Student: The site on this target, an anti-sigma factor antagonist from Micromonospora, features a helix-borne arginine with two acidic binder side chains paired to it and a phenylalanine lying against it.

The target sequence is MGQHGDRLHIQLDVRDEMTEVRVVGEIDVASVGELRAALWAAPARPVLRVDLSGVRLLSAAGVRTLLAARLRVRARGGELVLADPDPVVARVLRVTGVHRVVPVQVGGVPAACRRSDLVACA

The starting minibinder is SDYDFFVYLFEKIDEEKEKVKSSEEGKELLKEFRKKLEKYAENASEEDKKIAIKVFKELIEEFKAELNQ

Folding the sequences together gives this model.
């Protein structure tokens, strides 16, 4: 796939229990179509995990797409999970409230499982 | 309290773009959303306010672009 992706590169890794979608670059109105296509192409699995560690920008268009993908994944019996957003992207997810409806994992530990909140993680 | 304001807003925009038949209906909807943003901002940190305003402006531009099709 030595394909020219303008500002967004996406890789799917399909496994039995999960599909991981690794996203690198900027998610904005110009690139969001690629994200949508990848999320919609993912086969149904118990988990659809979107790795945001390489994402430098998440615009409103990206948030819209993630929320739409959540609805679709849940309709197919799965769960959408976001992983490893950098601080800038994590703040967008928090301000928009996405983190309250889509689990966000950091370093393989759910965001709600901080040490000070261990009781809340059960 | 309106912590999930943007989730509601994103879903509402998608619903209403198919129903909005004129730019006047779109403008009234955006006025409603602006009032909700202002209410959210009253209790947000300055840094969070900047992000909220930026996201809202991006949504308005997208919505306007969709109406001009």
């Amino acid at each position: 796939m030595g394909q020219h992706g303008d500002r967004l590169h996406i890789q799917l890794d399909v496994r039995d229990e999960m599909t991981e979608v690794r996203v690198v670059g900027e998610i904005d109105v110009a690139s969001v179509g690629e994200l949508r296509a990848a999320l919609w192409a993912a086969p149904a699995r118990p988990v659809l995990r979107v790795d945001l560690s390489g994402v430098r920008l998440l615009s409103a268009a990206g948030v819209r797409t993630l929320l739409a993908a959540r609805l679709r994944v849940r309709a197919r019996g799965g769960e959408l999970v976001l992983a490893d957003p950098d601080p800038v992207v994590a703040r967008v997810l928090r301000v928009t409230g996405v983190h309250r409806v889509v689990p966000v994992q950091v370093g393989g530990v759910p965001a709600a499982c901080r040490r000070s909140d261990l009781v809340a993680c059960a | 309290s309106d912590y999930d304001f943007f989730v509601y807003l994103f879903e509402k925009i998608d619903e209403e773009k198919e129903k909005v038949k004129s730019s006047e209906e779109g403008k009234e909807l955006l006025k409603e959303f602006r009032k909700k943003l202002e209410k959210y901002a009253e209790n947000a940190s300055e840094e969070d306010k900047k992000i909220a305003i930026k996201v809202f402006k991006e949504l308005i531009e997208e919505f306007k672009a969709e109406l001009n099709q």

How does the binder sit?

Tutor: Its first and third helices cover a largely nonpolar patch flanked by that arginine, target Arg64, and others. All structures and binding changes here are computed predictions, not observations.

Student: The first trial changes binder Tyr3 to Gly, Val7 to Ile and Ile51 to Val. What happens?

Tutor: Predicted binding is improved, and this becomes the current lead. In helix 1, position 3 stops resting on target Arg100, while the larger Ile7 still meets target Leu67. In helix 3, Val51 keeps touching target Arg91, Val92 and Val95. No single substitution can take the credit.

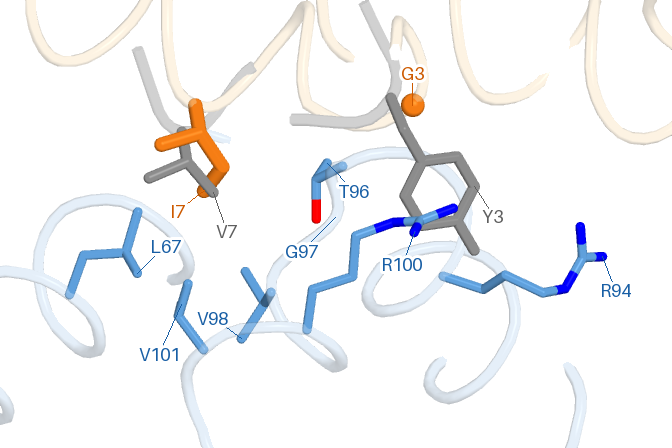
Val7 to Ile and Tyr3 to Gly near target Leu67 and Arg100, with old side chains gray, new ones orange and target residues blue. In every panel, a dashed line is a polar contact in that particular model; the discussion ignores those that don't recur across predictions.

Student: What about Leu29 to Val, Val55 to Leu and Glu62 to Leu?

Tutor: Predicted binding is essentially unchanged, so the lead stays. Position 29, in helix 2, is off the interface. In helix 3, Leu55 trades target Thr96 for Val92. Leu62 loses the salt bridge to target Arg64 and the backbone hydrogen bond to Ala61, perhaps compensating through nonpolar contact with Ala60 and Ala61.

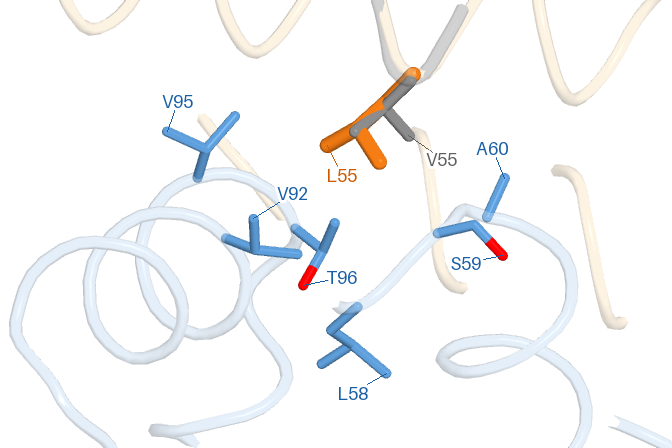
Val55 to Leu beside target Ala60, Val92 and Thr96.

Student: Ser45 to Asp, Val55 to Tyr and Leu59 to Tyr?

Tutor: These are predicted to destabilize the complex greatly. Asp45, in a loop, gains a salt bridge to target Arg91, and both tyrosines touch more target residues, yet binder Glu58 loses target Ser59. Two bulky rings may crowd helix 3.

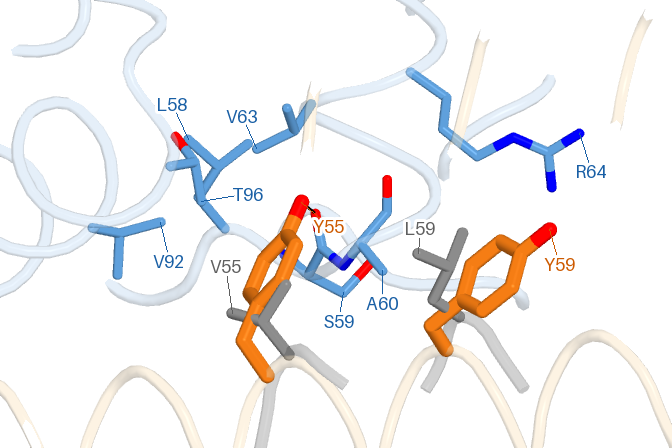
Val55 to Tyr and Leu59 to Tyr around target Ser59, Ala60 and Arg64.

Student: Ser45 to Glu with Asp48 to Trp?

Tutor: Predicted binding is sharply reduced, with no reliable placement of the binder. Asp48, in helix 3, pairs with target Arg91 and Arg94 in the lead. Tryptophan cannot supply that charge, a plausible cause.

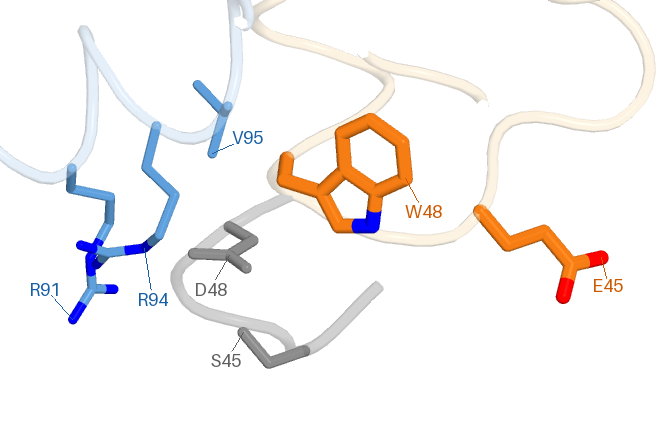
Asp48 to Trp and Ser45 to Glu near target Arg91, Arg94 and Val95.

Student: Phe6 to Trp and Ala52 to Pro?

Tutor: A large destabilization of the complex is predicted, and the binding geometry becomes uncertain. Tryptophan may not fit where Phe6 lies on target Val95 and Thr96, and proline could distort helix 3.

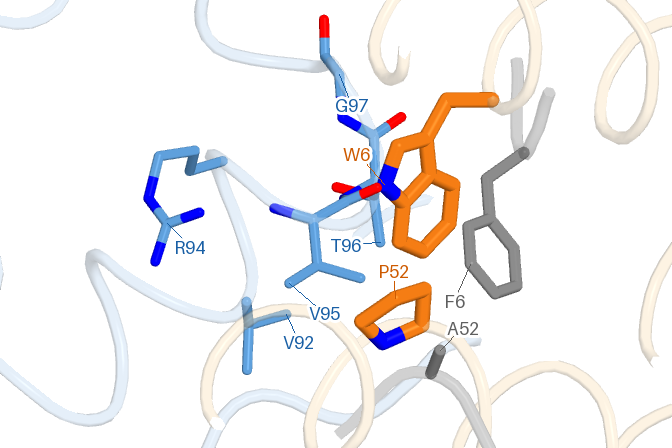
Phe6 to Trp and Ala52 to Pro, overlaid on the earlier pose, by target Val95 and Thr96.

Student: How do Phe6 to Tyr and Ile13 to Met fare?

Tutor: They reduce predicted binding. Tyr6 retains target Val95 and Thr96, and position 13 in helix 1 still only grazes target Arg64, but binder Phe10 loses target Thr96. The added hydroxyl may suit this largely nonpolar spot poorly.

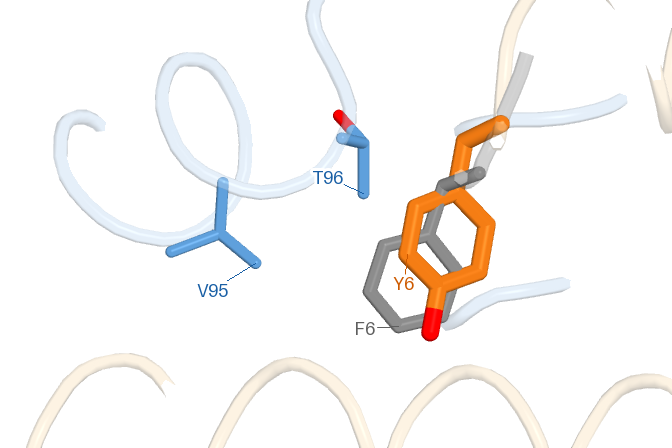
Phe6 to Tyr beside target Val95 and Thr96.

Student: Glu47 to Lys and Glu62 to Asp?

Tutor: Predicted binding is about the same, and the lead stands. Lys47, in helix 3, puts a positive charge beside target Arg91, and the shorter Asp62 hardly reaches target Ala61 or Arg64. Neither glutamate seems essential.

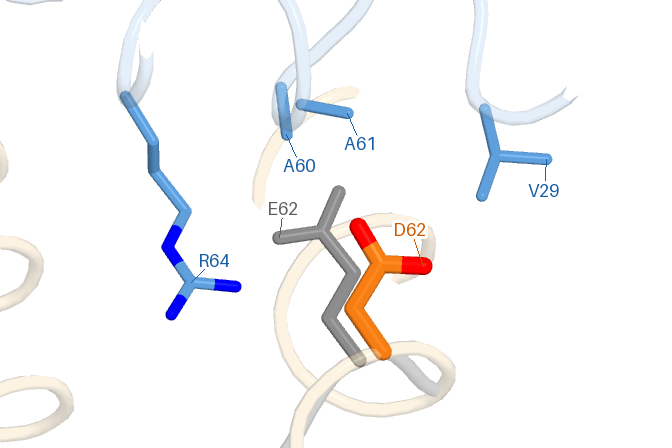
Glu62 to Asp near target Ala61 and Arg64.

Student: Tyr40 to His and Val51 to Ser?

Tutor: Predicted binding is greatly reduced. Position 40, in helix 2, only brushes target Val95 either way. Ser51 loses target Val92, and binder Phe10 loses target Thr96. A small polar group probably serves the target's two valines badly.

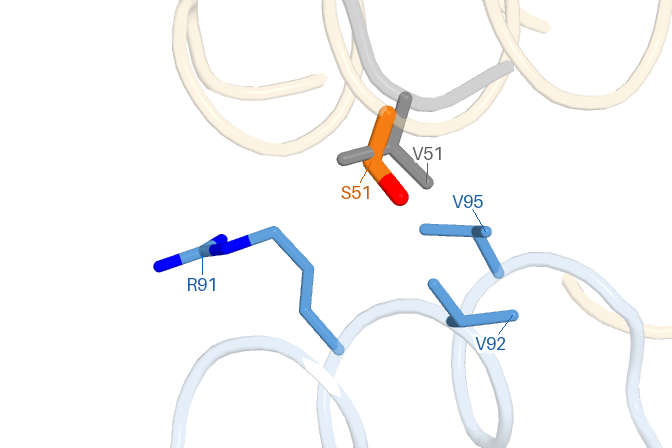
Val51 to Ser beside target Arg91, Val92 and Val95.

Student: Glu47 to Gln, Val51 to Ala and Glu62 to Asn?

Tutor: The set is predicted to destabilize the complex. Gln47 hydrogen-bonds to target Arg91, while Asn62 gives up the glutamate's bonds. Ala51 reaches neither target Val92 nor Val95, although binder Ala52 now meets the latter. Since positions 47 and 62 tolerate other changes, the shrinking of position 51 is the likelier cause.

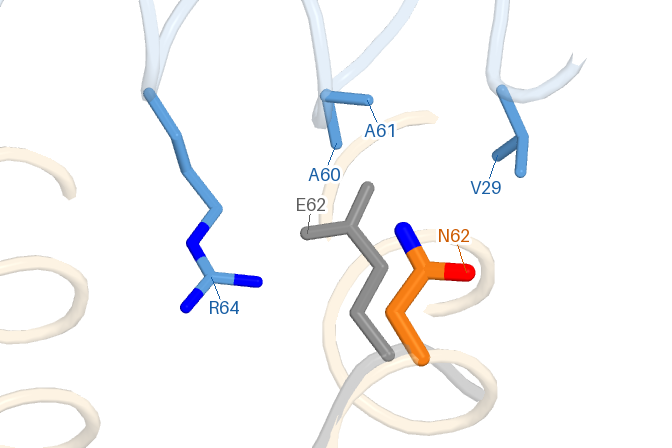
Glu62 to Asn near target Ala61 and Arg64.

Student: Phe6 to Gln, Phe10 to Tyr and Leu59 to Thr?

Tutor: Predicted binding is much reduced, and no dependable pose emerges. In the lead, Phe10 of helix 1 spans target Val63, Arg64, Leu67 and Thr96, and Leu59 leans on target Arg64. All three substitutions add polarity, presumably weakening the hydrophobic center.

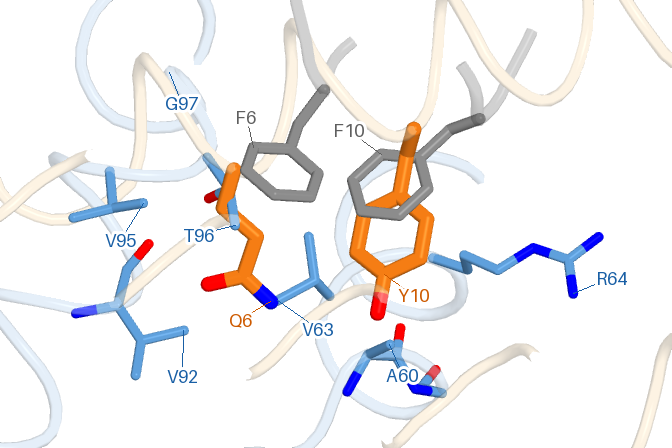
Phe10 to Tyr and Phe6 to Gln, overlaid on the earlier pose, near target Val63, Arg64 and Thr96.

Student: Phe6 to Tyr with Val55 to Ala?

Tutor: This pair is predicted to destabilize the complex severely, leaving the pose uncertain. The drop exceeds that of the earlier Tyr6 variant, suggesting alanine is too small to replace Val55 against target Ala60 and Thr96.

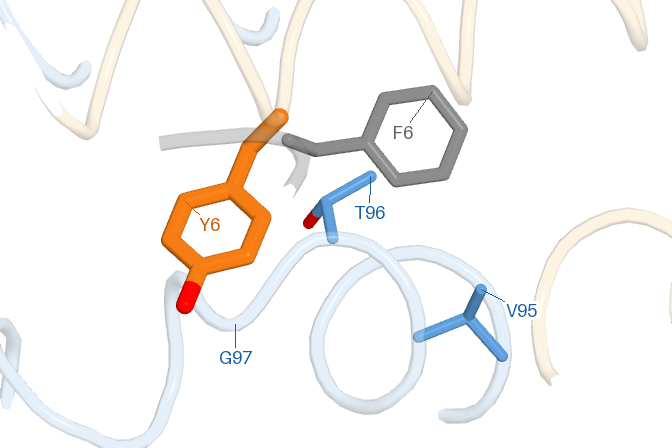
Phe6 to Tyr near target Val95, Thr96 and Gly97.

Student: And Phe6 to Tyr with Glu47 to Asp?

Tutor: Predicted binding is reduced. Tyr6 keeps the phenylalanine's partners, while the shorter Asp47 scarcely reaches target Arg91. Every Tyr6 variant so far falls behind, which implicates the hydroxyl without isolating it.

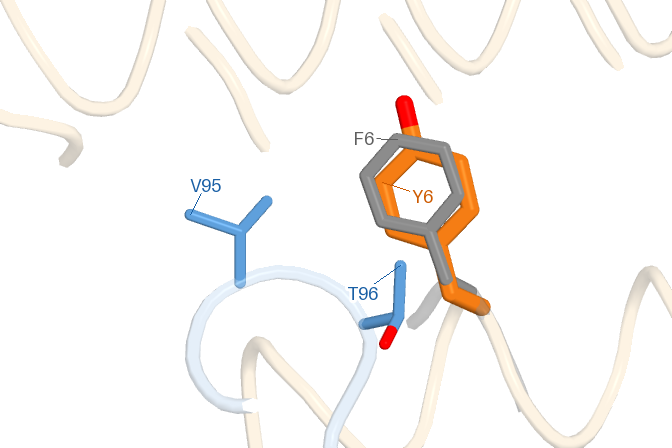
Phe6 to Tyr against target Val95 and Thr96.

Student: Asp4 to Glu, Asp48 to Lys and Glu62 to Gly?

Tutor: Predicted binding is heavily reduced, with no trustworthy pose. Position 4 in helix 1, the original partner of target Arg100, stays acidic. Lys48, however, would face target Arg91 and Arg94 with like charge, and Gly62 removes a salt bridge and may loosen helix 3.

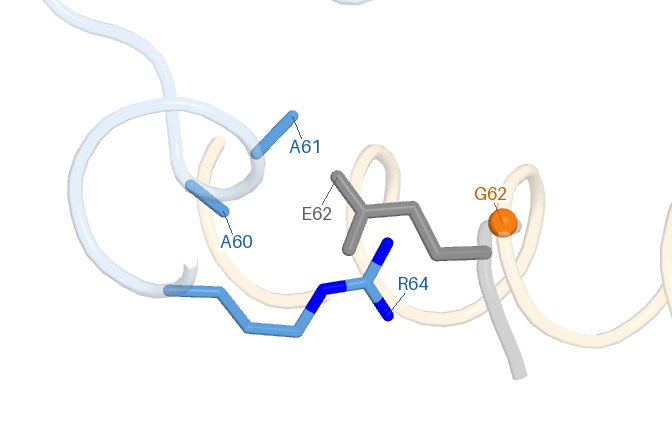
Glu62 to Gly near target Ala60, Ala61 and Arg64.

Student: Val51 to Glu and Glu58 to Ile?

Tutor: Strong destabilization is predicted, and the binder cannot be placed with confidence. Glu51 would press a charge against target Val92 and Val95. Isoleucine also lacks the side-chain oxygens with which Glu58 can hydrogen-bond to the backbone of target Ala60.

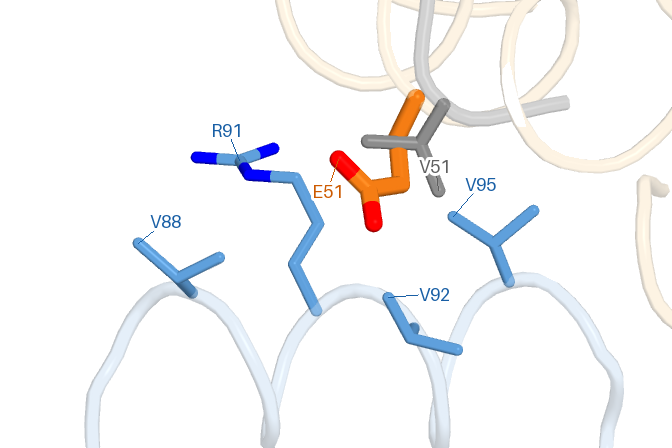
Val51 to Glu, overlaid on the earlier pose, among target Arg91, Val92 and Val95.

Student: Ile13 to Val and Leu37 to Phe?

Tutor: They are predicted to stabilize the complex, and this becomes the current lead. The contacts don't explain why: position 13 still just skims target Arg64, and position 37, in helix 2, has no lasting target contact. Packing within the binder may be responsible.

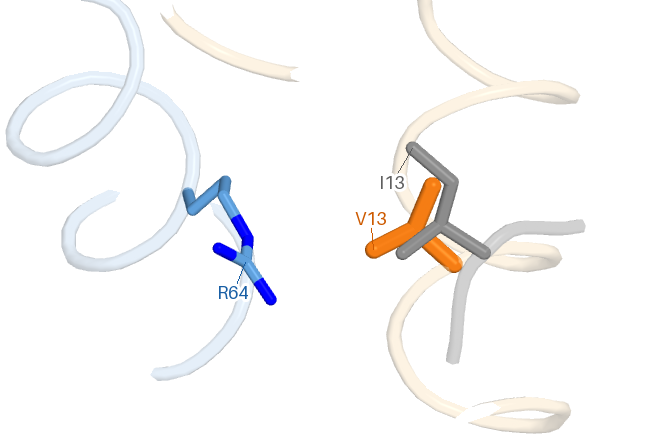
Ile13 to Val near target Arg64.

Student: Ile7 to Val and Glu58 to Gln?

Tutor: Predicted binding is reduced. Gln58 preserves the contact with target Ser59 and the hydrogen bond to Ala60. Ile7 lies against target Leu67 and Gly97, whereas Val7 only brushes Thr96 and Gly97, so the lost reach probably matters.

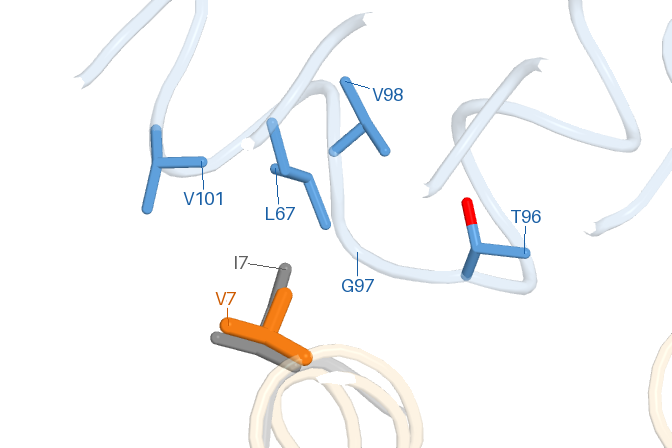
Ile7 to Val near target Leu67, Thr96 and Gly97.

Student: Ser45 to Asp, Val55 to Leu and Asn68 to Asp?

Tutor: Predicted binding is effectively unchanged, so the lead is kept. Leu55 again swaps target Thr96 for Val92. Asp45 grazes target Arg91 while binder Glu47 loses its salt bridge there, and position 68, at the end of helix 3, stays off the target.

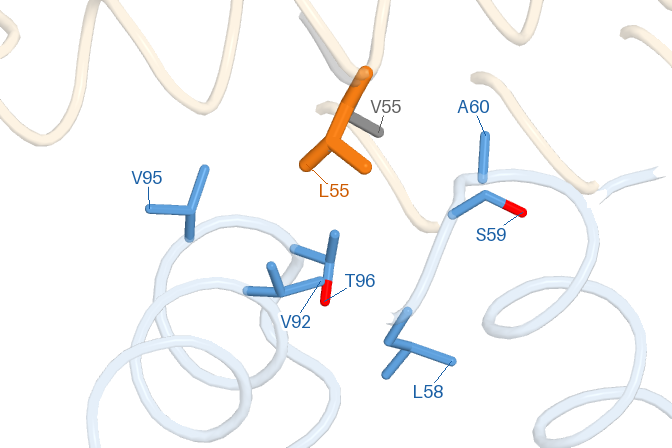
Val55 to Leu among target Ala60, Val92 and Thr96.

Student: Ser1 to Glu, Gly3 to Tyr and Val13 to Leu?

Tutor: These reduce predicted binding. All three lose faint contacts: the terminal residue with target Arg100, position 3 with target Val95 through Gly97, and position 13 with target Arg64. Small residues may let helix 1 sit closer, though the evidence is thin.

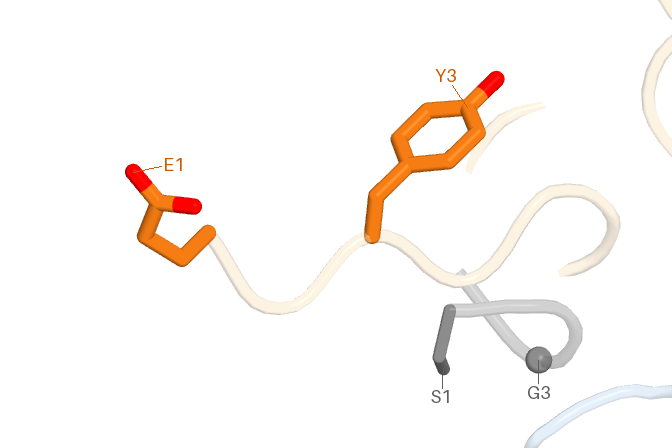
Gly3 to Tyr and Ser1 to Glu, with the old binder overlaid on the new pose and no target residue near enough to draw.

Student: Which design is best overall?

Tutor: The one carrying Tyr3 to Gly, Val7 to Ile, Ile13 to Val, Leu37 to Phe and Ile51 to Val. Its predicted binding is greatly improved over the start, with a confidently modelled interface.

Its sequence is SDGDFFIYLFEKVDEEKEKVKSSEEGKELLKEFRKKFEKYAENASEEDKKVAIKVFKELIEEFKAELNQ

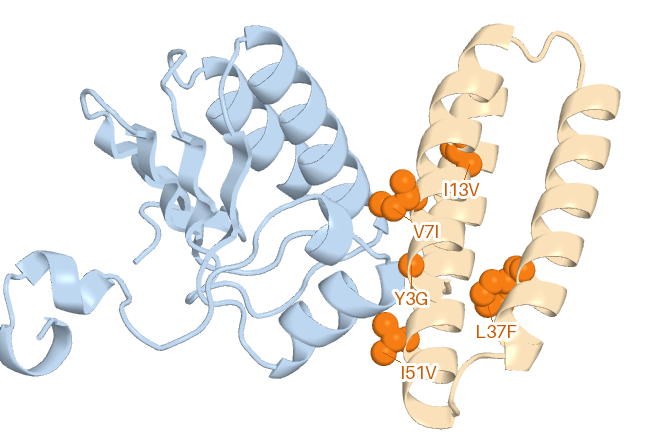
The final complex, with target pale blue, binder pale orange and side chains that differ from the start as orange spheres.

Student: What does this target want from a binder?

Tutor: The predictions favor a closely fitted nonpolar center: binder Phe6 and Phe10 over target Val95, Thr96 and Val63, Ile7 reaching target Leu67, Val51 on target Val92 and Val95, valine or leucine at 55 against target Ala60, and Leu59 along target Arg64.

Around that center they favor acids, especially binder Asp48 facing target Arg91 and Arg94. Binder Asp14, Glu62 and Glu66 surround target Arg64, and Glu58 bonds to the target's backbone. Positions 47 and 62 tolerate change, while small residues at 3 and 13 and phenylalanine at 37 accompany the gains.

With the caution that substitutions always come in groups, the predictions argue against polar groups in the center, alanine at 51 or 55, larger rings at 6, 55 or 59, proline within helix 3, and losing the negative charge at 48.